Side-chain swaps in a nanobody against a staphylococcal DUF309 protein

The target was a DUF309 domain-containing protein from Staphylococcus: MHQQLIEFYVQFHQKQHYFLCHDILEDAWKAQASFTKEDPVVALILIATGCYHHRRGNFAGAHRSYKKALNTIRQHDEATYKDLGVKYHQFEVLLIQLIASTERKQCFTPIVIPLTHKMLENILTHYPNYHILTTVTASPYILHHHKLRNRDEVIEARMQALQNKKR

The starting nanobody, numbered sequentially along its chain, was: EVQLVESGGGLVQAGGSLRLSCAASGFNFSLVFVTWYRQAPGKEREWVAAISSEDTTNYADSVKGRFTISRDNSKNTVYLQMNSLKPEDTAVYYCNVKDLSPRVGINTYWGQGTQVTVSS

Backbone model:
Amino acid sequence: MHQQLIEFYVQFHQKQHYFLCHDILEDAWKAQASFTKEDPVVALILIATGCYHHRRGNFAGAHRSYKKALNTIRQHDEATYKDLGVKYHQFEVLLIQLIASTERKQCFTPIVIPLTHKMLENILTHYPNYHILTTVTASPYILHHHKLRNRDEVIEARMQALQNKKR
Amino acid sequence: EVQLVESGGGLVQAGGSLRLSCAASGFNFSLVFVTWYRQAPGKEREWVAAISSEDTTNYADSVKGRFTISRDNSKNTVYLQMNSLKPEDTAVYYCNVKDLSPRVGINTYWGQGTQVTVSS
């Protein structure tokens, strides 16, 4: 799952491709010998789902996803989220803020998941051109990706494109 | 206040060597990721080499085996040793520092660049 976490954070922060983010970690999560909805990685899947809905103006869907994410992280400890590359307490604050934002029907602005220094170095080692996009993406492809055919084909094509940019 | 100063560029004959330095002041060097980039006239800036805070290194395919990146934490300096230089290595070389010290996100800093010219 380590490689899938790196790609998730790159797609989440640099491309804001939340649909692909969901698929990357859902596939990795379900590939485990056992998996449950209480698994710590599900919180990352849920914040991506929340951001997807929030950006499209679906505040109710975003609110449900962010609340489920917060409930999930509260069932686990700081060490568990450190293993996923996440600063636990800052992630909890972020989720609380996102829940409040959806309750007030505030327009989506790009968010930054608080990553550990080790995860940031791992990302930069694999993607030296990694950066955080601070405005909502204008890419029609990323905004409307849910209309694509097969998510395996989409994931593979995007992983190939990311590898080509790294080179 | 942070500062990045590249030095060590110059004119060299093909097959020769140069050593670039990136003096990086105002950073906690245990929390930086340092990259060399280069840009030839009329071309896009391209990644060359990177070194992590724990001395893990990575190189573009075009420079592997010829270039070596290293760091000296006591001098807050990163080096790029360039051997077996070719005319296609001619470019302005930029030091890039990614500062990982912010609570959230990263800060990115660029040096002013140093010219490397390789004559045939």
């Amino acid at each position: 799952m380590h490689q899938q976490l790196i790609e998730f954070y790159v797609q989440f922060h640099q491309k804001q491709h939340y649909f692909l983010c969901h698929d990357i970690l859902e596939d990795a999560w379900k590939a485990q010998a056992s998996f449950t909805k209480e698994d710590p990685v599900v919180a990352l899947i849920l914040i991506a789902t929340g951001c997807y809905h929030h950006r499209r103006g679906n505040f109710a869907g975003a609110h449900r996803s962010y609340k489920k994410a917060l409930n999930t992280i509260r069932q686990h400890d700081e060490a568990t989220y450190k293993d996923l590359g996440v600063k636990y307490h800052q992630f909890e604050v972020l989720l609380i803020q996102l829940i409040a934002s959806t309750e007030r029907k505030q327009c989506f602005t790009p968010i930054v998941i608080p990553l550990t220094h080790k995860m940031l170095e791992n990302i930069l080692t694999h993607y030296p051109n990694y950066h955080i996009l601070t405005t909502v993406t204008a890419s029609p492809y990323i905004l409307h990706h849910h209309k694509l055919r097969n998510r395996d084909e989409v994931i593979e094509a995007r992983m190939q494109a990311l590898q080509n940019k790294k080179r | 206040e942070v500062q990045l100063v590249e030095s060590g560029g110059g004119l060299v004959q093909a097959g020769g060597s140069l050593r670039l330095s990136c003096a990086a002041s105002g950073f906690n060097f245990s929390l930086v990721f340092v990259t060399w980039y280069r840009q030839a006239p009329g071309k896009e800036r391209e990644w060359v080499a990177a070194i992590s805070s724990e001395d893990t290194t990575n190189y573009a395919d075009s420079v592997k085996g010829r270039f070596t990146i290293s760091r000296d934490n006591s001098k807050n300096t990163v080096y790029l040793q360039m051997n077996s230089l070719k005319p296609e290595d001619t470019a302005v070389y930029y030091c890039n520092v990614k500062d990982l010290s912010p609570r959230v996100g990263i800060n990115t800093y660029w040096g002013q660049g140093t010219q490397v010219t390789v004559s045939s």

Every structure and binding outcome described here was predicted by computation, not measured.

The G105T variant was dropped, as it was predicted to bind far worse than the starting design, which remained the baseline. Gly105, in the binder's CDR3 loop, had only grazed the target's Val112, Leu120 and Ile132, and with threonine there the binder could not be placed reliably. Glycine takes little room and permits unusual backbone angles, so a branched side chain may have crowded the site or strained the loop.

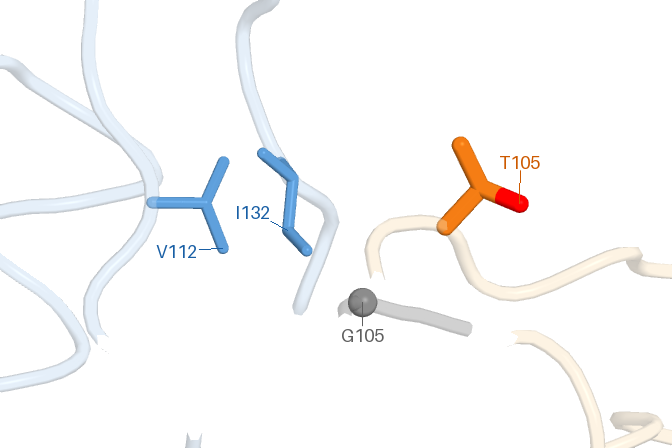
G105T is shown with the target's Val112 and Ile132, with the old residue in gray, the new side chain in orange and target residues in blue. The close-ups each come from a single predicted structure, whose polar contacts are dashed; a bond that most other predictions lack is treated as absent in the text.

According to the model, N58S probably did not alter affinity, and the swap was not kept. Asn58 in CDR2 had formed a hydrogen bond to the backbone of the target's Thr125. The shorter serine made no lasting contact, while the binder's Leu100 gained packing against the target's His117. Either the lost bond was worth little or the new packing offset it.

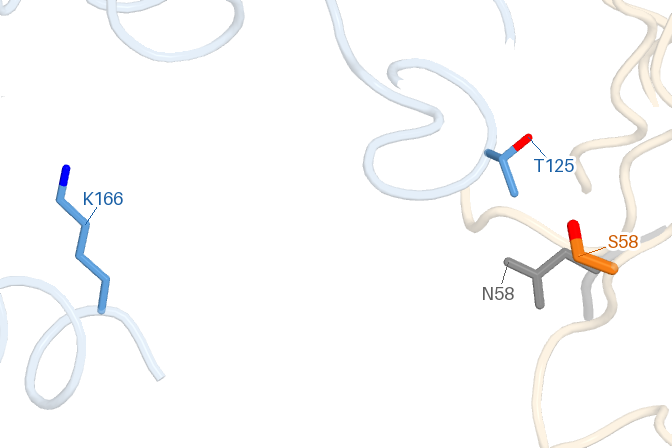
N58S is shown with the target's Thr125 and Lys166.

After K98W, the binder was expected to hold the target far more loosely than the baseline did. Lys98 in CDR3 had rested against the target's Leu124, whereas the tryptophan variant gave no convincing complex. A broad, rigid ring probably could not fit where a slender, flexible chain had lain, and lysine stayed.

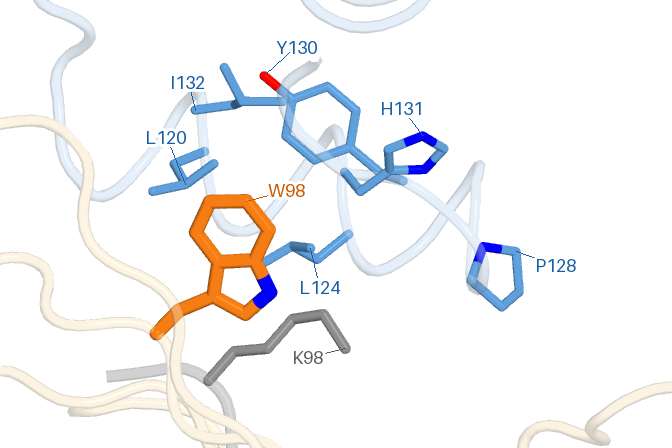
K98W is shown with the target's Leu120, Leu124, Pro128, Tyr130, His131 and Ile132.

The L100K variant was discarded, with far worse predicted binding. Leu100 in CDR3 had packed against the target's Leu120 and Glu121, its backbone hydrogen-bonded to His117 on the same helical stretch. With lysine, no dependable binding arrangement emerged. The cost of partly burying a charge may have outweighed any attraction to Glu121.

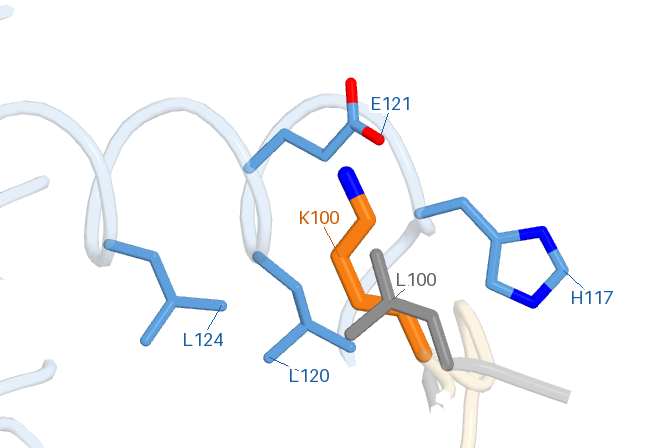
L100K is overlaid on the baseline's pose, with the target's His117, Leu120, Glu121 and Leu124.

The model suggested that N107D left affinity about where it was, so the baseline stood. Neither asparagine nor aspartate at this CDR3 position made steady contact with the target, which probably explained why the added negative charge mattered so little.

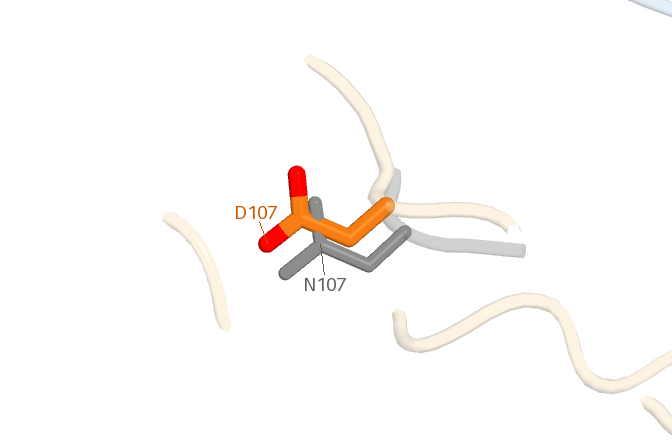
N107D is shown on the binder, with no target residue near enough to draw.

With S53K, the computed hold on the target was far looser than the baseline's, and the swap was rejected. Ser53 in CDR2 had hydrogen-bonded to the target's Glu121 through both backbone and side chain, but the lysine variant had no well-defined position on the target. A small hydroxyl group apparently met the carboxylate at a distance that a long side chain could not match, despite its complementary charge.

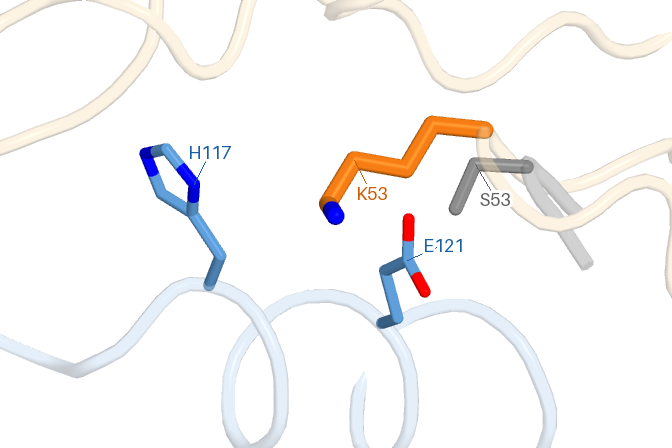
S53K is shown with the target's His117 and Glu121.

The L100T variant brought neither gain nor loss in predicted binding and was not carried forward. Threonine preserved the backbone hydrogen bond to the target's His117 and the packing against Leu120. It gave up leucine's contact with Glu121 but added a side-chain hydrogen bond to His117, and the binder's Lys98 gained one to the backbone of the target's Pro128. New polar contacts thus seemed to compensate for a smaller nonpolar surface.

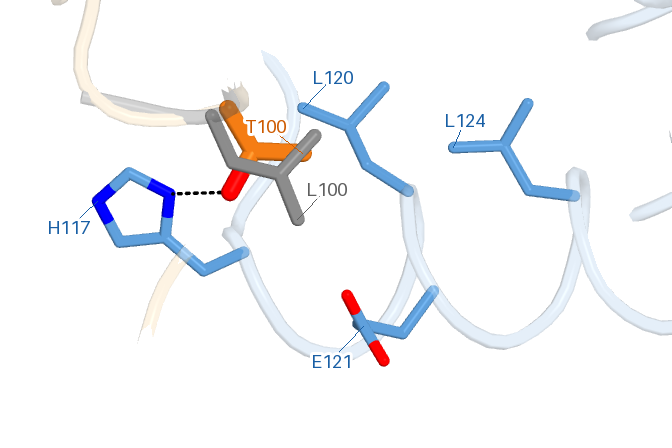
L100T is shown with the target's His117, Leu120, Glu121 and Leu124.

By the model's estimate, K98I probably lowered affinity sharply, and it was set aside. Lysine's contact with the target's Leu124 gave way to a complex too uncertain to interpret. Isoleucine might seem a natural partner for leucine, but this result and that of tryptophan suggested that the position needed flexible reach or a positive tip more than hydrophobicity.

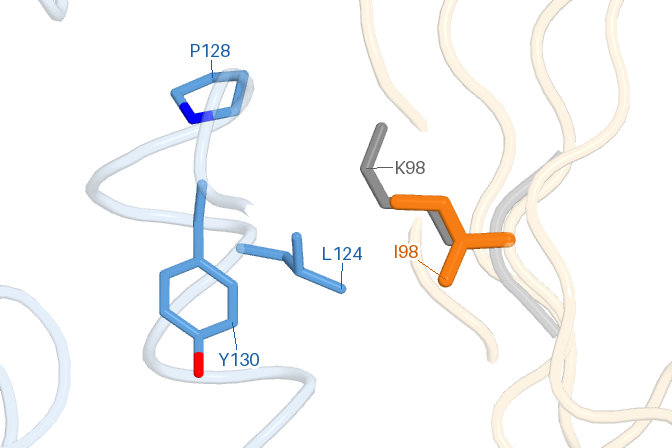
K98I is overlaid on the baseline's pose, with the target's Leu124, Pro128 and Tyr130.

After L100D and P102L together, the binder was predicted to grip far more loosely than the baseline, and neither swap was kept. In CDR3, Leu100 had engaged the target's His117, Leu120 and Glu121, while Pro102 had only brushed its Lys87. The variant could not be positioned with confidence. An aspartate near Glu121 could have been repelled, or losing proline could have slackened the loop, but the two effects could not be separated.

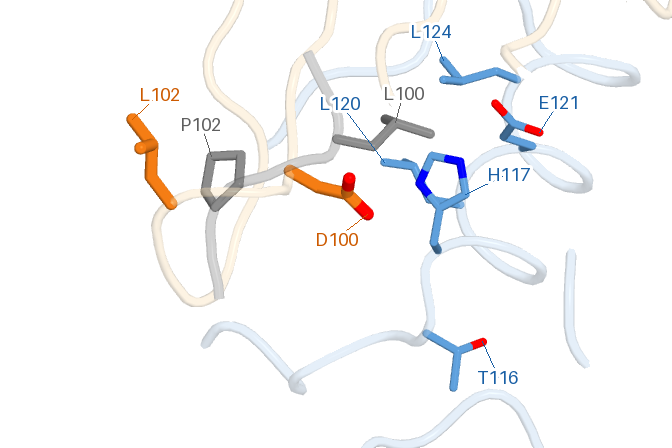
L100D and P102L are shown with the target's Thr116, His117, Leu120, Glu121 and Leu124.

The S52F variant was dropped for far worse computed binding. Ser52 in CDR2 had made only glancing contact with the target's Glu121, yet phenylalanine left the binder without a credible fit. Light contact need not mean spare room, and the ring may have been too large to sit beside the target's helix.

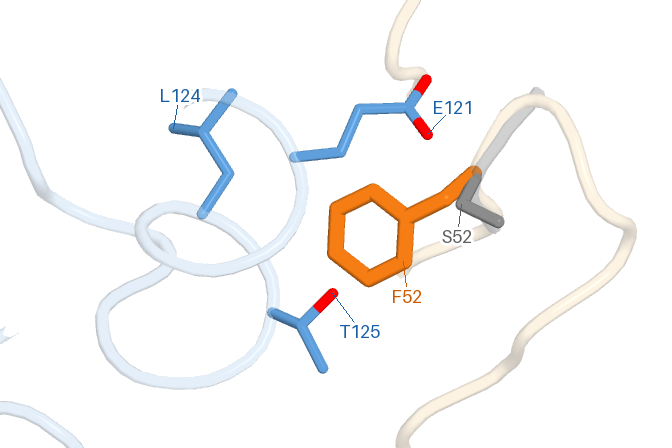
S52F is overlaid on the baseline's pose, with the target's Glu121, Leu124 and Thr125.

According to the model, L31Y and R103K together probably boosted affinity, and this variant became the baseline. Tyr31 in CDR1 lay against the target's His117, as leucine had, and Lys103 in CDR3 retained arginine's backbone hydrogen bond to the target's Lys87. The backbone of the binder's Pro102 also gained a bond to Lys87. An aromatic ring may have suited the histidine better, or CDR3 may have settled more favorably, but neither swap could be credited alone.

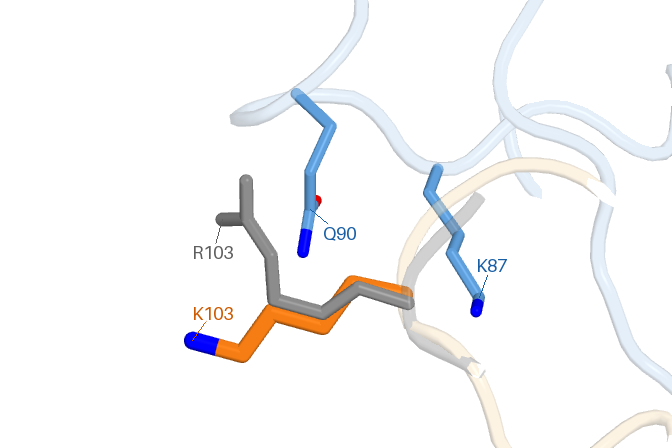
R103K is shown with the target's Lys87 and Gln90.

With S52K and L100H, the expected hold was far looser than that of the new baseline, and both swaps were abandoned. In that baseline, the binder's Ser52 skimmed the target's Glu121, and its Leu100 nestled against the target's His117, Leu120, Glu121 and Leu124. No trustworthy complex was obtained for the variant. Crowding by lysine and poor packing by the polar histidine ring were both plausible causes.

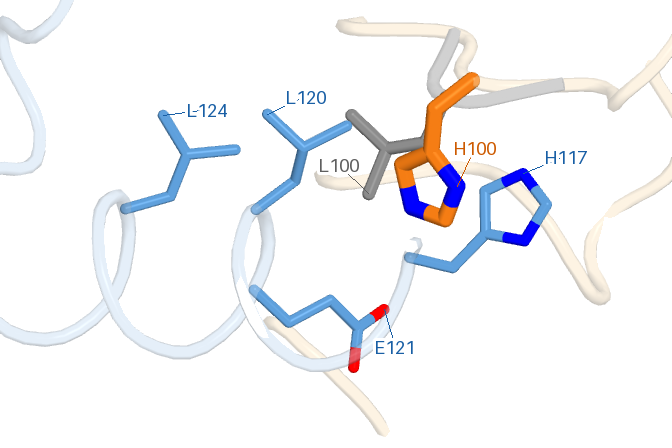
L100H is overlaid on the baseline's pose, with the target's His117, Leu120, Glu121 and Leu124.

The K103E variant was rejected, being predicted to bind far worse. Lys103 had bonded to the target's Lys87 through its backbone, which glutamate could in principle also have done, yet the variant found no reliable placement. The contacts did not explain this loss, particularly as a negative charge near Lys87 might have looked favorable.

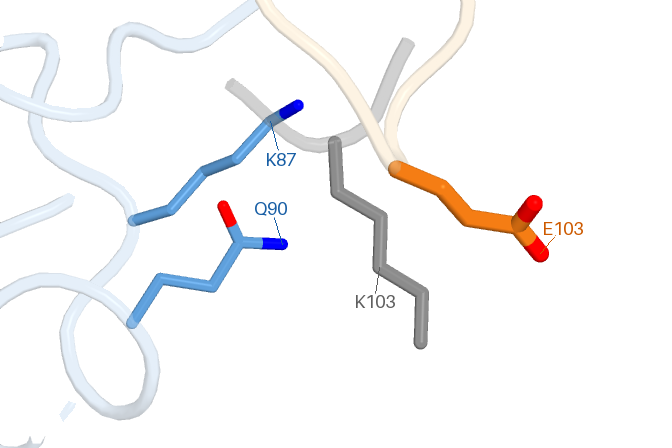
K103E is shown with the target's Lys87 and Gln90.

The model indicated that K103V probably raised affinity, and the swap joined the baseline. Valine kept the backbone hydrogen bond to the target's Lys87 and added packing against its Gln90, although the binder's Pro102 lost its bond to Lys87. Close contact from a compact, uncharged side chain appeared to be worth more here than that bond or a positive charge.

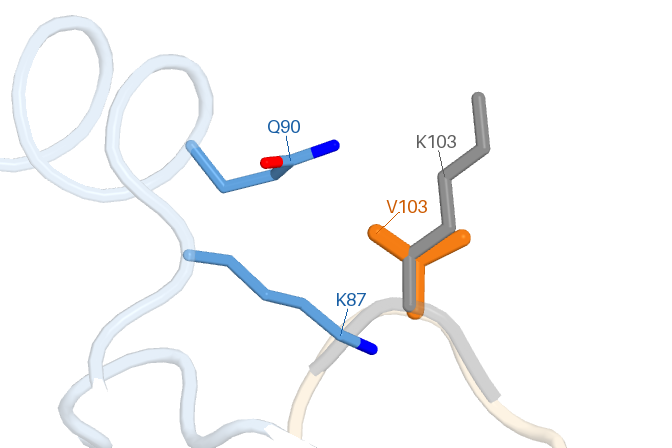
K103V is shown with the target's Lys87 and Gln90.

After F33I, the modeled grip was far looser than the baseline's, so phenylalanine stayed. Phe33 in CDR1 had covered the target's Leu124 and Thr125, and with isoleucine the binding arrangement became uncertain. Both side chains are hydrophobic, which suggested that the ring's breadth and flat shape mattered on this part of the helix.

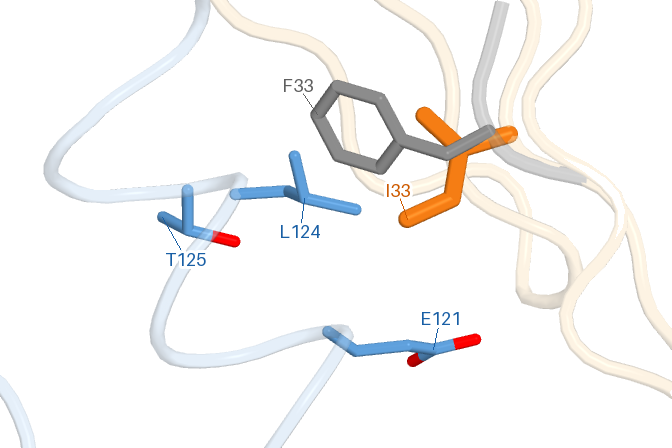
F33I is shown with the target's Glu121, Leu124 and Thr125.

The K98R variant was a keeper, predicted to bind better, and it became the baseline. Arginine maintained lysine's packing against the target's Leu124 and added hydrogen bonds to the backbone of Pro128 and Tyr130 in the adjoining loop. Its guanidinium group can donate bonds to several carbonyl oxygens at once. A flexible stem ending in such donors probably supplied what tryptophan and isoleucine had lacked, and what lysine had offered only in part.

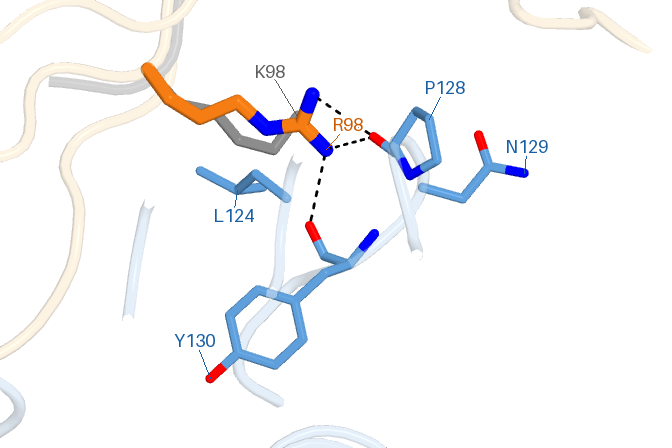
K98R is shown with the target's Leu124, Pro128, Asn129 and Tyr130.

By the model's estimate, F33I combined with L100V probably lowered affinity, and the pair was not adopted. Ile33 touched the target's Glu121 and Leu124 but lost phenylalanine's contact with Thr125. Val100 still reached the target's His117 and Leu120 but no longer Glu121 or Leu124. The binder's Ala50 gained packing against the target's Pro128, apparently too little to offset the smaller side chains. F33I had been harmful alone on an earlier baseline, but valine's share of this loss remained unknown.

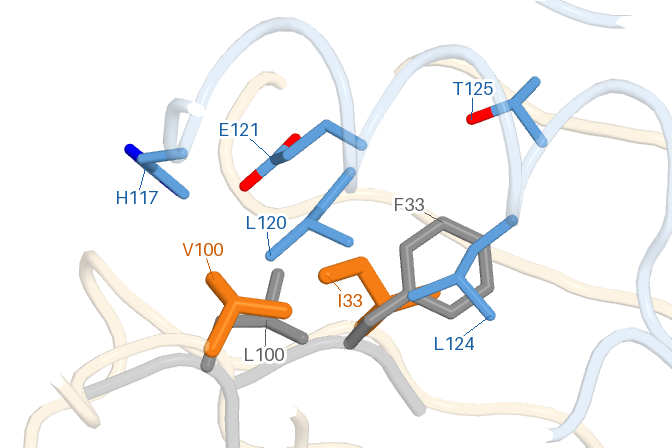
F33I and L100V are shown with the target's His117, Leu120, Glu121, Leu124 and Thr125.

After S30N and L100S, the binder was expected to hold on far more loosely than the baseline, which was retained. Ser30 in CDR1 had scarcely met the target's His117, whereas Leu100 had packed against His117, Leu120, Glu121 and Leu124 along the target's helix. The variant yielded no clear binding geometry. Loss of leucine's nonpolar bulk seemed the likelier cause, although neither swap was tested alone.

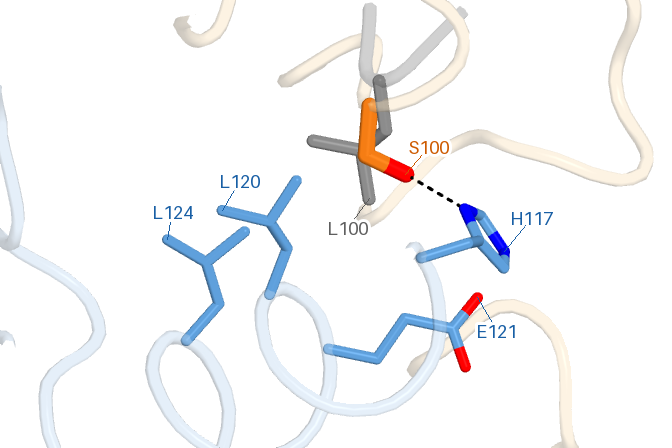
L100S is shown with the target's His117, Leu120, Glu121 and Leu124.

The best design carried L31Y, K98R and R103V, the last reached by way of lysine. It had a confidently modeled interface and was predicted to bind far better than the starting nanobody.

Its sequence was: EVQLVESGGGLVQAGGSLRLSCAASGFNFSYVFVTWYRQAPGKEREWVAAISSEDTTNYADSVKGRFTISRDNSKNTVYLQMNSLKPEDTAVYYCNVRDLSPVVGINTYWGQGTQVTVSS

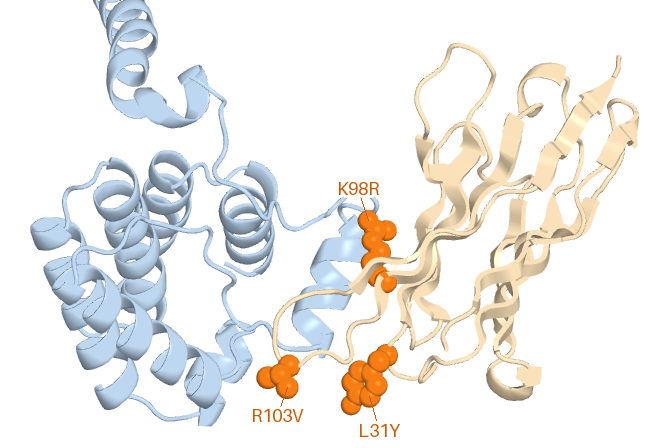
The whole final complex is shown with the target in pale blue, the binder in pale orange and the side chains that differ from the start as orange spheres.

Overall, the predictions favored a binder that covered the target's helical face from His117 to Thr125 with well-fitted, largely nonpolar side chains. That meant an aromatic ring at binder position 33 and leucine at 100, where threonine was an even trade in the starting design. Tyrosine at 31 lay against the target's His117, though its benefit was seen only alongside another swap. At 53, a small hydrogen-bonding serine suited the target's Glu121.

For the target's loop from Pro128 to Tyr130, the predictions favored arginine at binder position 98, bonding to the backbone. The binder's framework residues Tyr37 and Trp47 met the same loop, by hydrogen bonds and packing respectively. In CDR3, a compact valine at 103 served best against the target's Lys87 and Gln90, while Val104 packed against the target's Val112 and Pro114, and Ile106 against its Leu120 and Tyr130. Binder positions 37, 47, 104 and 106 were never varied, so their preferences remained untested.

The predictions argued for leaving the binder's Ser52 and Gly105 small, and against isoleucine at 33, tryptophan or isoleucine at 98, lysine at 53 or 100, and glutamate at 103. An opposite charge nearby on the target was a poor guide to a useful swap, and the favored designs relied instead on close fit and well-placed hydrogen bonds.